The target is a STAS/SEC14 domain-containing protein from an unclassified member of candidate division Zixibacteria.

Target sequence: MSFSMNFTIDADQERRVIFSKIYGIWKEETAHEYHDEFMKVVQPLLTEKWVKLINLLNWKTSYPEMVAVIGEHINWCHTHNAVYSIYVVDNPITRNQLKRMIAHSDYPEECKIFASVSEADRFLKEKGF

Starting minibinder, 63 residues: HLTPKNQKALDAVYDKNYAILKKIAVDIIATTESEKEADRRSDAAIDKFMALMIRTEKALLAE

A model of the two together, with the target as the first chain:
Amino acid sequence: MSFSMNFTIDADQERRVIFSKIYGIWKEETAHEYHDEFMKVVQPLLTEKWVKLINLLNWKTSYPEMVAVIGEHINWCHTHNAVYSIYVVDNPITRNQLKRMIAHSDYPEECKIFASVSEADRFLKEKGF
Amino acid sequence: HLTPKNQKALDAVYDKNYAILKKIAVDIIATTESEKEADRRSDAAIDKFMALMIRTEKALLAE
Repeated sequence: MSFSMNFTIDADQERRVIFSKIYGIWKEETAHEYHDEFMKVVQPLLTEKWVKLINLLNWKTSYPEMVAVIGEHINWCHTHNAVYSIYVVDNPITRNQLKRMIAHSDYPEECKIFASVSEADRFLKEKGF
Repeated sequence: HLTPKNQKALDAVYDKNYAILKKIAVDIIATTESEKEADRRSDAAIDKFMALMIRTEKALLAE
């Protein structure tokens, strides 16, 4: 488990949901650290379908070079049994940066954006997570 | 990398200009007819903001 000032990553093993909170301003190295820690946390879930819920409410901006890194992170998830990548964002700046990252992935249809954690979690529960 | 003092200076520039960027983005959404065009205008504003932040960080690293 990592308690970085930049992110948290926690698994709900019963629901098969990875919960993550993102903070602050990210650079490319932050995105690499996130992916490495994410891979460690998700390991027990990889053999079956799982989903992620990413809380971006406290995320500010990211440097442009990390867009491709996050796009490849999304690709890694969805080639390893992720069914949904769910994002929670409530401001237009982070929403637009997120859209760029999703567009760099091969899995834009699997990525869903919600304005609140409760809406995002309801979607996942309705899908059986 | 940056000294603690210069990191605080960069953070202050960031916070001031991020507040301005948020107002600009809200205005773009309120005044632009199509979502696609609002996205393009917002992306341009964000790119301009990040160019300022990169330039500011570079200047502080040279101190």

The site combines target loops bearing Ile25, Lys27 and Lys60 to Tyr63 with a helix running from nonpolar Pro92 and Ile93 to positively charged Lys99 and Arg100. Two binder helices lie against it. All structures and effects on binding described here come from computational prediction, not laboratory measurement.

## Design 1: Y14F

What would you expect if Y14F were applied to the binder? Expect much stronger binding. On the binder's first helix, Tyr14 rests against target Ile25 and Lys60 and hydrogen-bonds to Thr61. Phe14 lacks the hydroxyl and packs against all three, suggesting that this spot prefers a nonpolar ring. Although some contacts elsewhere disappear, including salt bridges to target Arg95 and Arg100, Y14F is carried forward.

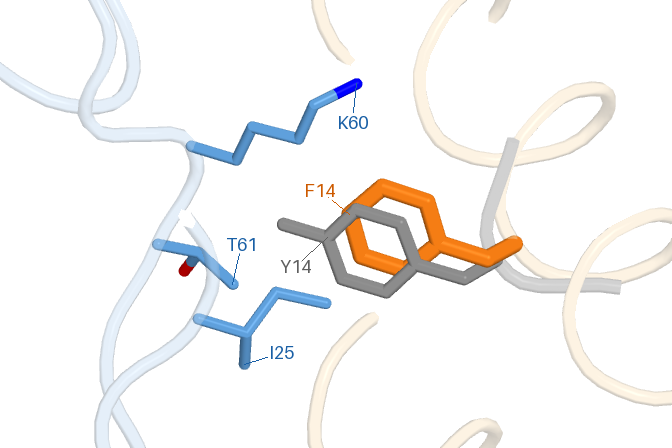
Y14F beside target Ile25, Lys60 and Thr61, with the old side chain gray, the new one orange and target residues blue. These views use one predicted model apiece and draw its polar contacts as dashes; only those that persist from model to model count as bonds in the text.

## Design 2: E35W

Does E35W improve binding to the target? No, a large regression is predicted. Glu35, on the binder's second helix, forms a salt bridge with target Lys99. With tryptophan there, no reliable binding arrangement emerges, perhaps because a bulky neutral ring cannot replace that charge pairing.

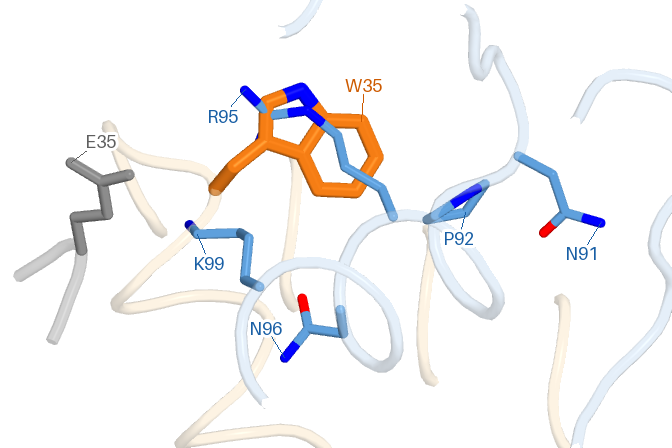
E35W laid onto the earlier design's pose, near target Arg95, Asn96 and Lys99.

## Design 3: K22V+M50Q

Gain, loss or no change from K22V+M50Q? A large predicted loss. Binder Lys22 lies against target Ile93, and binder Met50 against target Tyr63 and Pro64. The variant cannot be placed with confidence. Valine's shorter reach or glutamine's polarity could each undermine this packing.

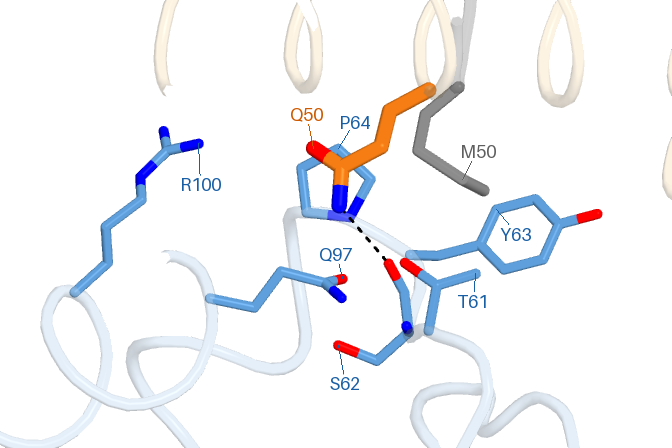
M50Q near target Thr61, Tyr63 and Pro64.

## Design 4: I46T

Is I46T a stronger binder than the best design so far? No, it is predicted to be weaker. Binder Ile46 fits against target Ile93 and Gln97, which the smaller, polar threonine only grazes. Hydrogen bonds from binder Asp39 and Asp43 to target Asn96 also disappear, so isoleucine may help seat the second helix.

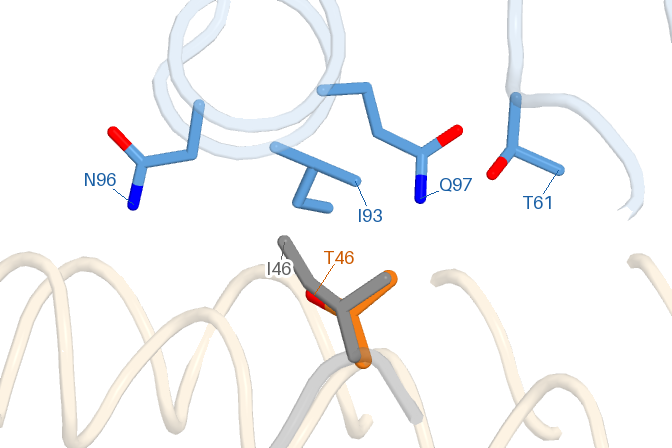
I46T facing target Ile93, Asn96 and Gln97.

## Design 5: Y18R+L21A

What would you expect from Y18R+L21A? Expect much weaker binding. Binder Tyr18 packs against target Lys60 and Ile93, hydrogen-bonding to the Lys60 backbone and Asn91, while binder Leu21 also covers Ile93. The variant has no dependable pose. Uncovering Ile93 or bringing positive charge near Lys60 could be responsible.

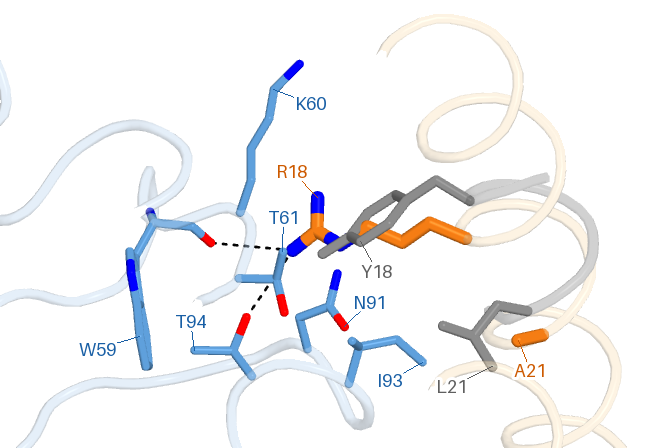
Y18R+L21A near target Lys60, Asn91 and Ile93.

## Design 6: M50F

Does M50F represent an improvement? No, predicted binding is about the same. Phenylalanine keeps methionine's contacts with target Tyr63 and Pro64 and adds Thr61 and Ser62, while binder Asp15 gains a salt bridge to target Lys60. However, binder Ile54 and Glu57 lose their interactions with target Tyr63. These changes may cancel, and the binder keeps Met50.

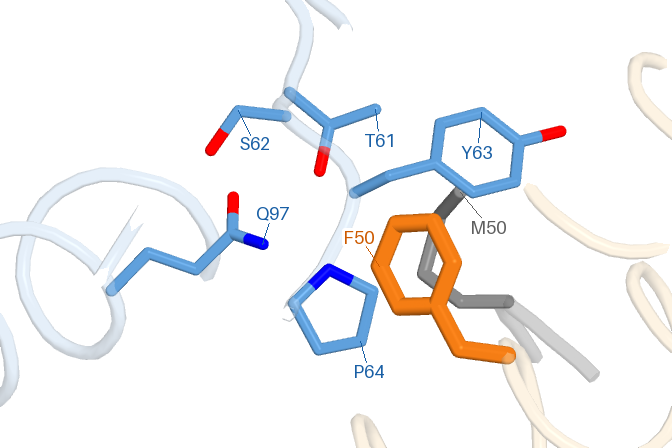
M50F against target Thr61, Ser62, Tyr63 and Pro64.

## Design 7: K22Y+D43A

Gain, loss or no change from K22Y+D43A? A large computed gain. Where binder Lys22 meets only target Ile93, tyrosine spreads across Asn91, Pro92 and Ile93, plausibly because a broad ring suits this surface. Binder Ala43 gives up aspartate's hydrogen bond to target Asn96 but stays against Arg100, and binder Ile46 now reaches Asn96. Neither substitution can be credited alone, and both are carried forward.

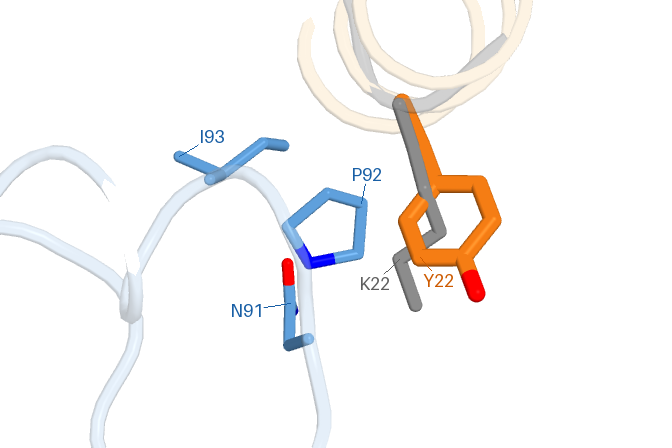
K22Y beside target Asn91, Pro92 and Ile93.

## Design 8: A25W+E35Y

Is A25W+E35Y stronger than the best design so far? No, it is modelled as far weaker, with no convincing placement. Binder Ala25 sits against target Pro92, where tryptophan may be too large. Replacing binder Glu35 again removes the charge that pairs with target Lys99, so either substitution could do the damage.

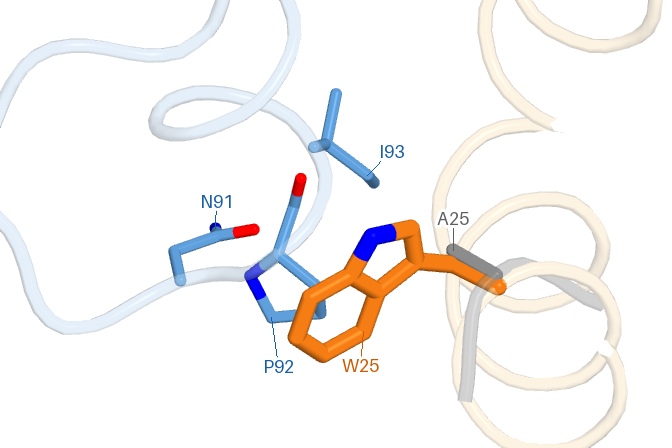
A25W laid onto the earlier design's pose, near target Asn91, Pro92 and Ile93.

## Design 9: L10F+A25V

What would you expect if the binder carried L10F+A25V? Expect stronger binding. Binder Val25 keeps alanine's contact with target Pro92 and may fill the space better. Binder Phe10 trades leucine's packing against target Phe3 for glancing contact with Ile25 and Tyr63, and binder Met50 gains target Thr61. The contacts do not reveal which substitution matters, and both are kept.

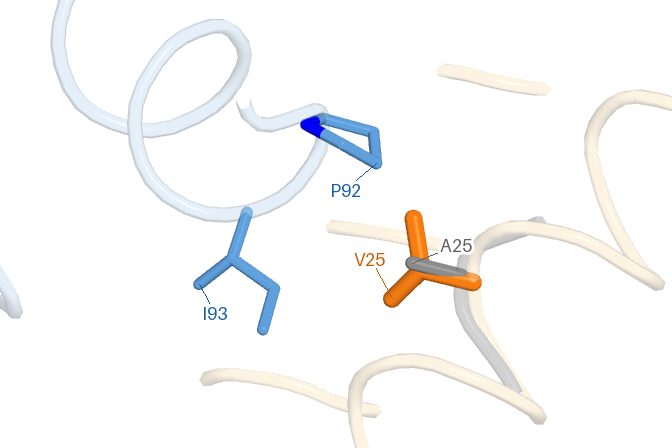
A25V next to target Pro92 and Ile93.

## Design 10: D11Y+D39A

Does D11Y+D39A improve binding? No, it is predicted to be neither better nor worse. Binder Asp11 has no consistent target contact, and tyrosine only brushes target Ile25. Binder Ala39 preserves the backbone hydrogen bond to target Asn96. Salt bridges from binder Asp39 and Glu35 to target Lys99 both vanish, suggesting that they are dispensable and that lost pairing alone does not explain E35W. Neither substitution is kept.

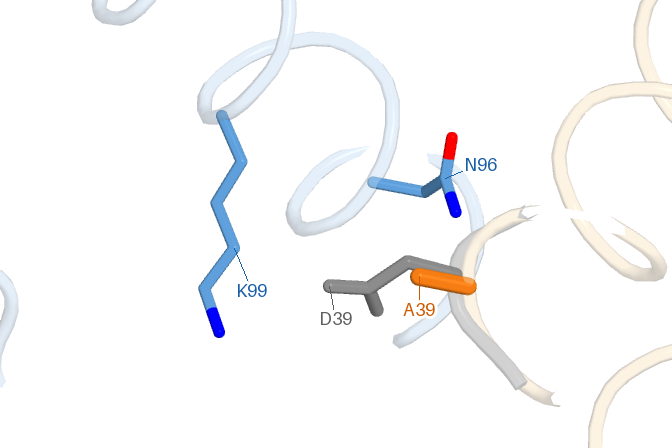
D39A near target Asn96 and Lys99.

## Design 11: I46K

Gain, loss or no change from I46K? A large predicted loss. Binder Ile46 packs against target Ile93, Asn96 and Gln97. Lysine retains only the Gln97 packing, while hydrogen-bonding to target Thr61, Gln97 and the Ser62 backbone. Those bonds probably cannot repay the cost of burying a charge and losing nonpolar contact.

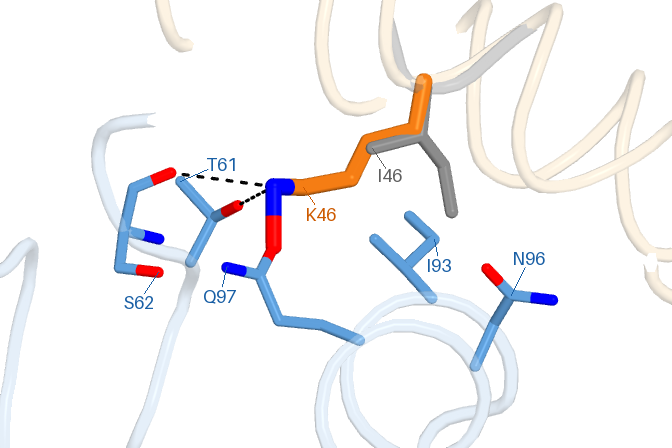
I46K among target Thr61, Ser62, Ile93 and Gln97.

## Design 12: I46V+M50Y

Is I46V+M50Y stronger than the best design so far? No, its computed binding is weaker. Binder Val46, a carbon short of isoleucine, holds target Gln97 but loses Ile93 and Asn96. Binder Tyr50 adds target Ser62 to methionine's contacts, yet binder Phe14, Ile54 and Glu57 each lose an interaction. An underfilled position 46, or a ring that displaces its neighbours, could explain this.

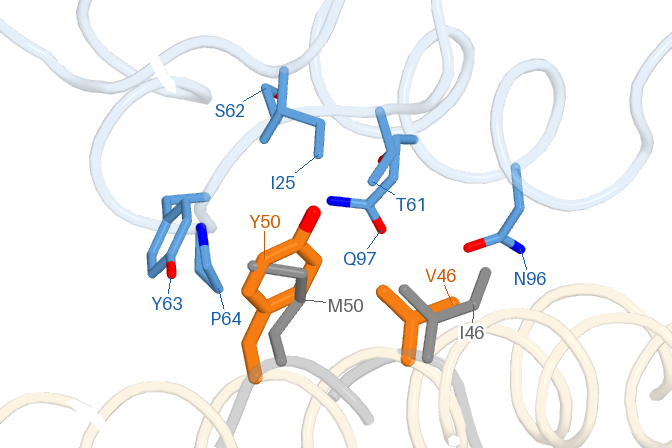
I46V+M50Y near target Ser62, Tyr63, Asn96 and Gln97.

## Design 13: I54L+E57L

What would you expect from I54L+E57L? Expect weaker binding. Binder Leu54 keeps isoleucine's contact with target Tyr63 but loses Pro64. Binder Glu57 forms a salt bridge with target Lys27 and a hydrogen bond with Tyr63, whereas leucine merely skims that ring. Both shape and polar pairing may matter at this end of the helix.

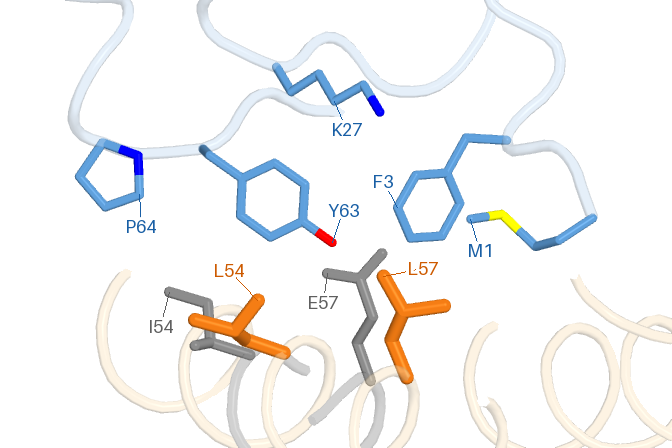
I54L+E57L near target Lys27, Tyr63 and Pro64.

## Design 14: F14L+I46K

Does F14L+I46K represent an improvement? No, the prediction is a large regression. Binder Leu14 holds target Ile25 and Lys60 but loses Thr61. Binder Lys46 abandons isoleucine's partners for target Thr61 and the Ser62 backbone, lying near the like charge of Arg100. Since I46K alone fares poorly, leucine's share is unclear.

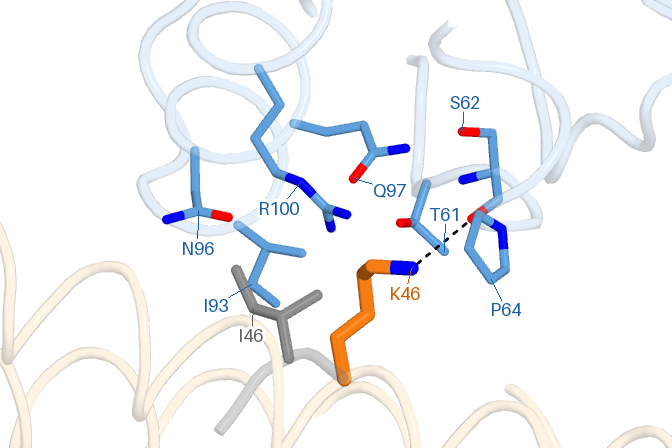
I46K near target Thr61, Ser62 and Arg100.

## Design 15: F14R+L21I

Gain, loss or no change from F14R+L21I? A large modelled loss. Of phenylalanine's target partners Ile25, Lys60 and Thr61, binder Arg14 retains only Ile25. Binder Ile21 scarcely reaches target Ile93, which leucine covers. A charge in place of the ring, or altered branching at position 21, may loosen the first helix.

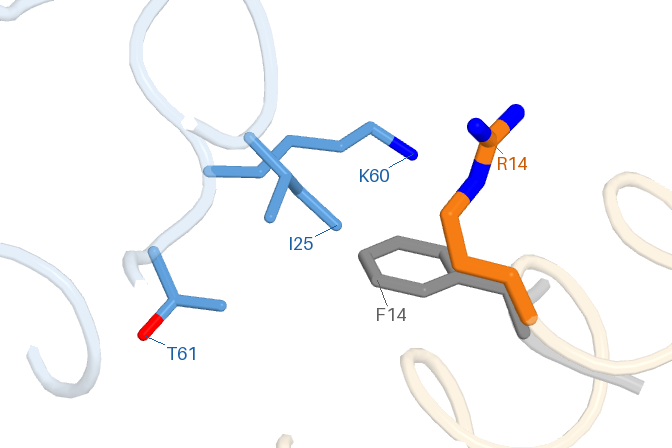
F14R beside target Ile25, Lys60 and Thr61.

## Design 16: D39W+I54W

Is D39W+I54W stronger than the best design so far? No, it is predicted to be weaker. Binder Trp39 gains packing against target Asn96, Lys99 and Arg100, but the salt bridges to Lys99 disappear. Binder Trp54 keeps target Tyr63 and loses Pro64, while binder Glu57 loses its hydrogen bond to Tyr63. Disruption there may outweigh the added packing, though the two substitutions cannot be separated.

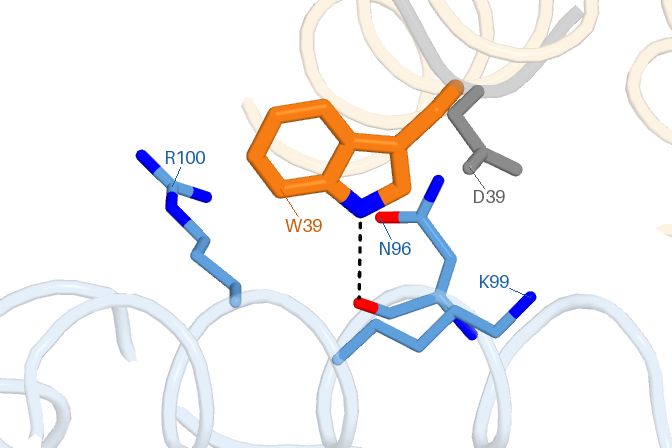
D39W against target Asn96, Lys99 and Arg100.

## Design 17: F14W+E57Y

What would you expect if F14W+E57Y were applied? Expect weaker binding. Binder Trp14 keeps target Ile25 and Lys60 but misses Thr61. Binder Tyr57 exchanges glutamate's bonds to target Lys27 and Tyr63 for faint contact with Phe3. An oversized ring at position 14 and the lost polar interactions are both plausible causes.

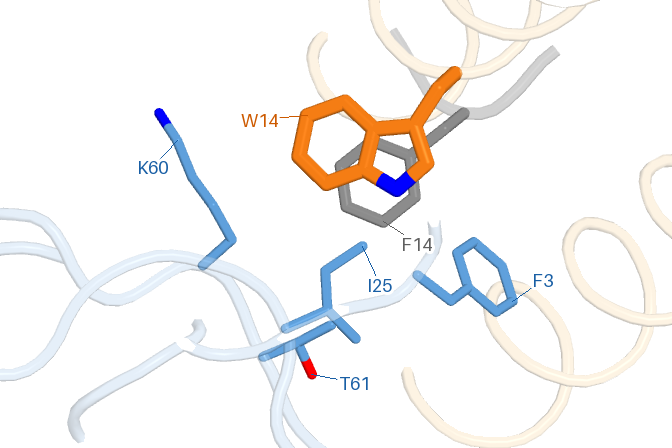
F14W near target Phe3, Ile25, Lys60 and Thr61.

## What the target wants

Design 9 is the best overall. It carries L10F+Y14F+K22Y+A25V+D43A, has a confidently modelled interface and is predicted to bind far better than the starting design.

Final sequence: HLTPKNQKAFDAVFDKNYAILYKIVVDIIATTESEKEADRRSAAAIDKFMALMIRTEKALLAE

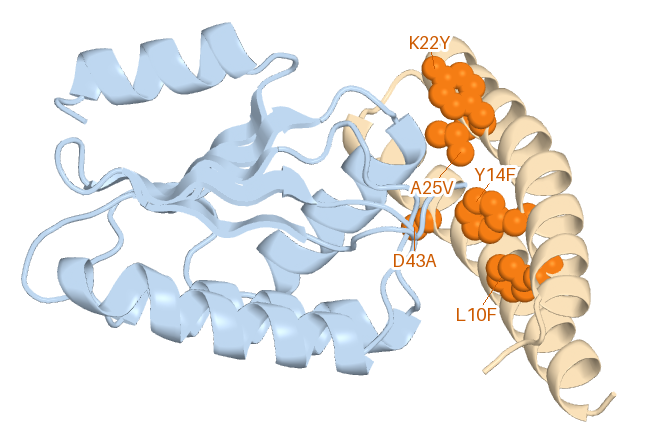
The final complex, with the target pale blue, the binder pale orange and side chains that differ from the start as orange spheres.

On the binder's first helix, the predictions favor phenylalanine at 14 against target Ile25, Lys60 and Thr61. They also favor tyrosines at 18 and 22, leucine at 21 and a compact valine at 25 to cover target Pro92 and Ile93, although that evidence comes from paired substitutions.

On the second helix, they favor isoleucine at 46 against target Ile93, Asn96 and Gln97, and nonpolar side chains at 50 and 54 against target Tyr63 and Pro64. The preferred design also has alanine at 43 beside target Arg100 and glutamate at 57 for target Lys27 and Tyr63. Salt bridges to target Lys99 appear optional.

The predictions disfavor polar or charged residues at binder position 46 and tryptophan at 35. Less directly, they warn against arginine at 14 or 18, glutamine at 50 and tryptophan at 25 or 54. Well-fitted nonpolar packing seems to count for more than extra bulk or extra hydrogen bonds.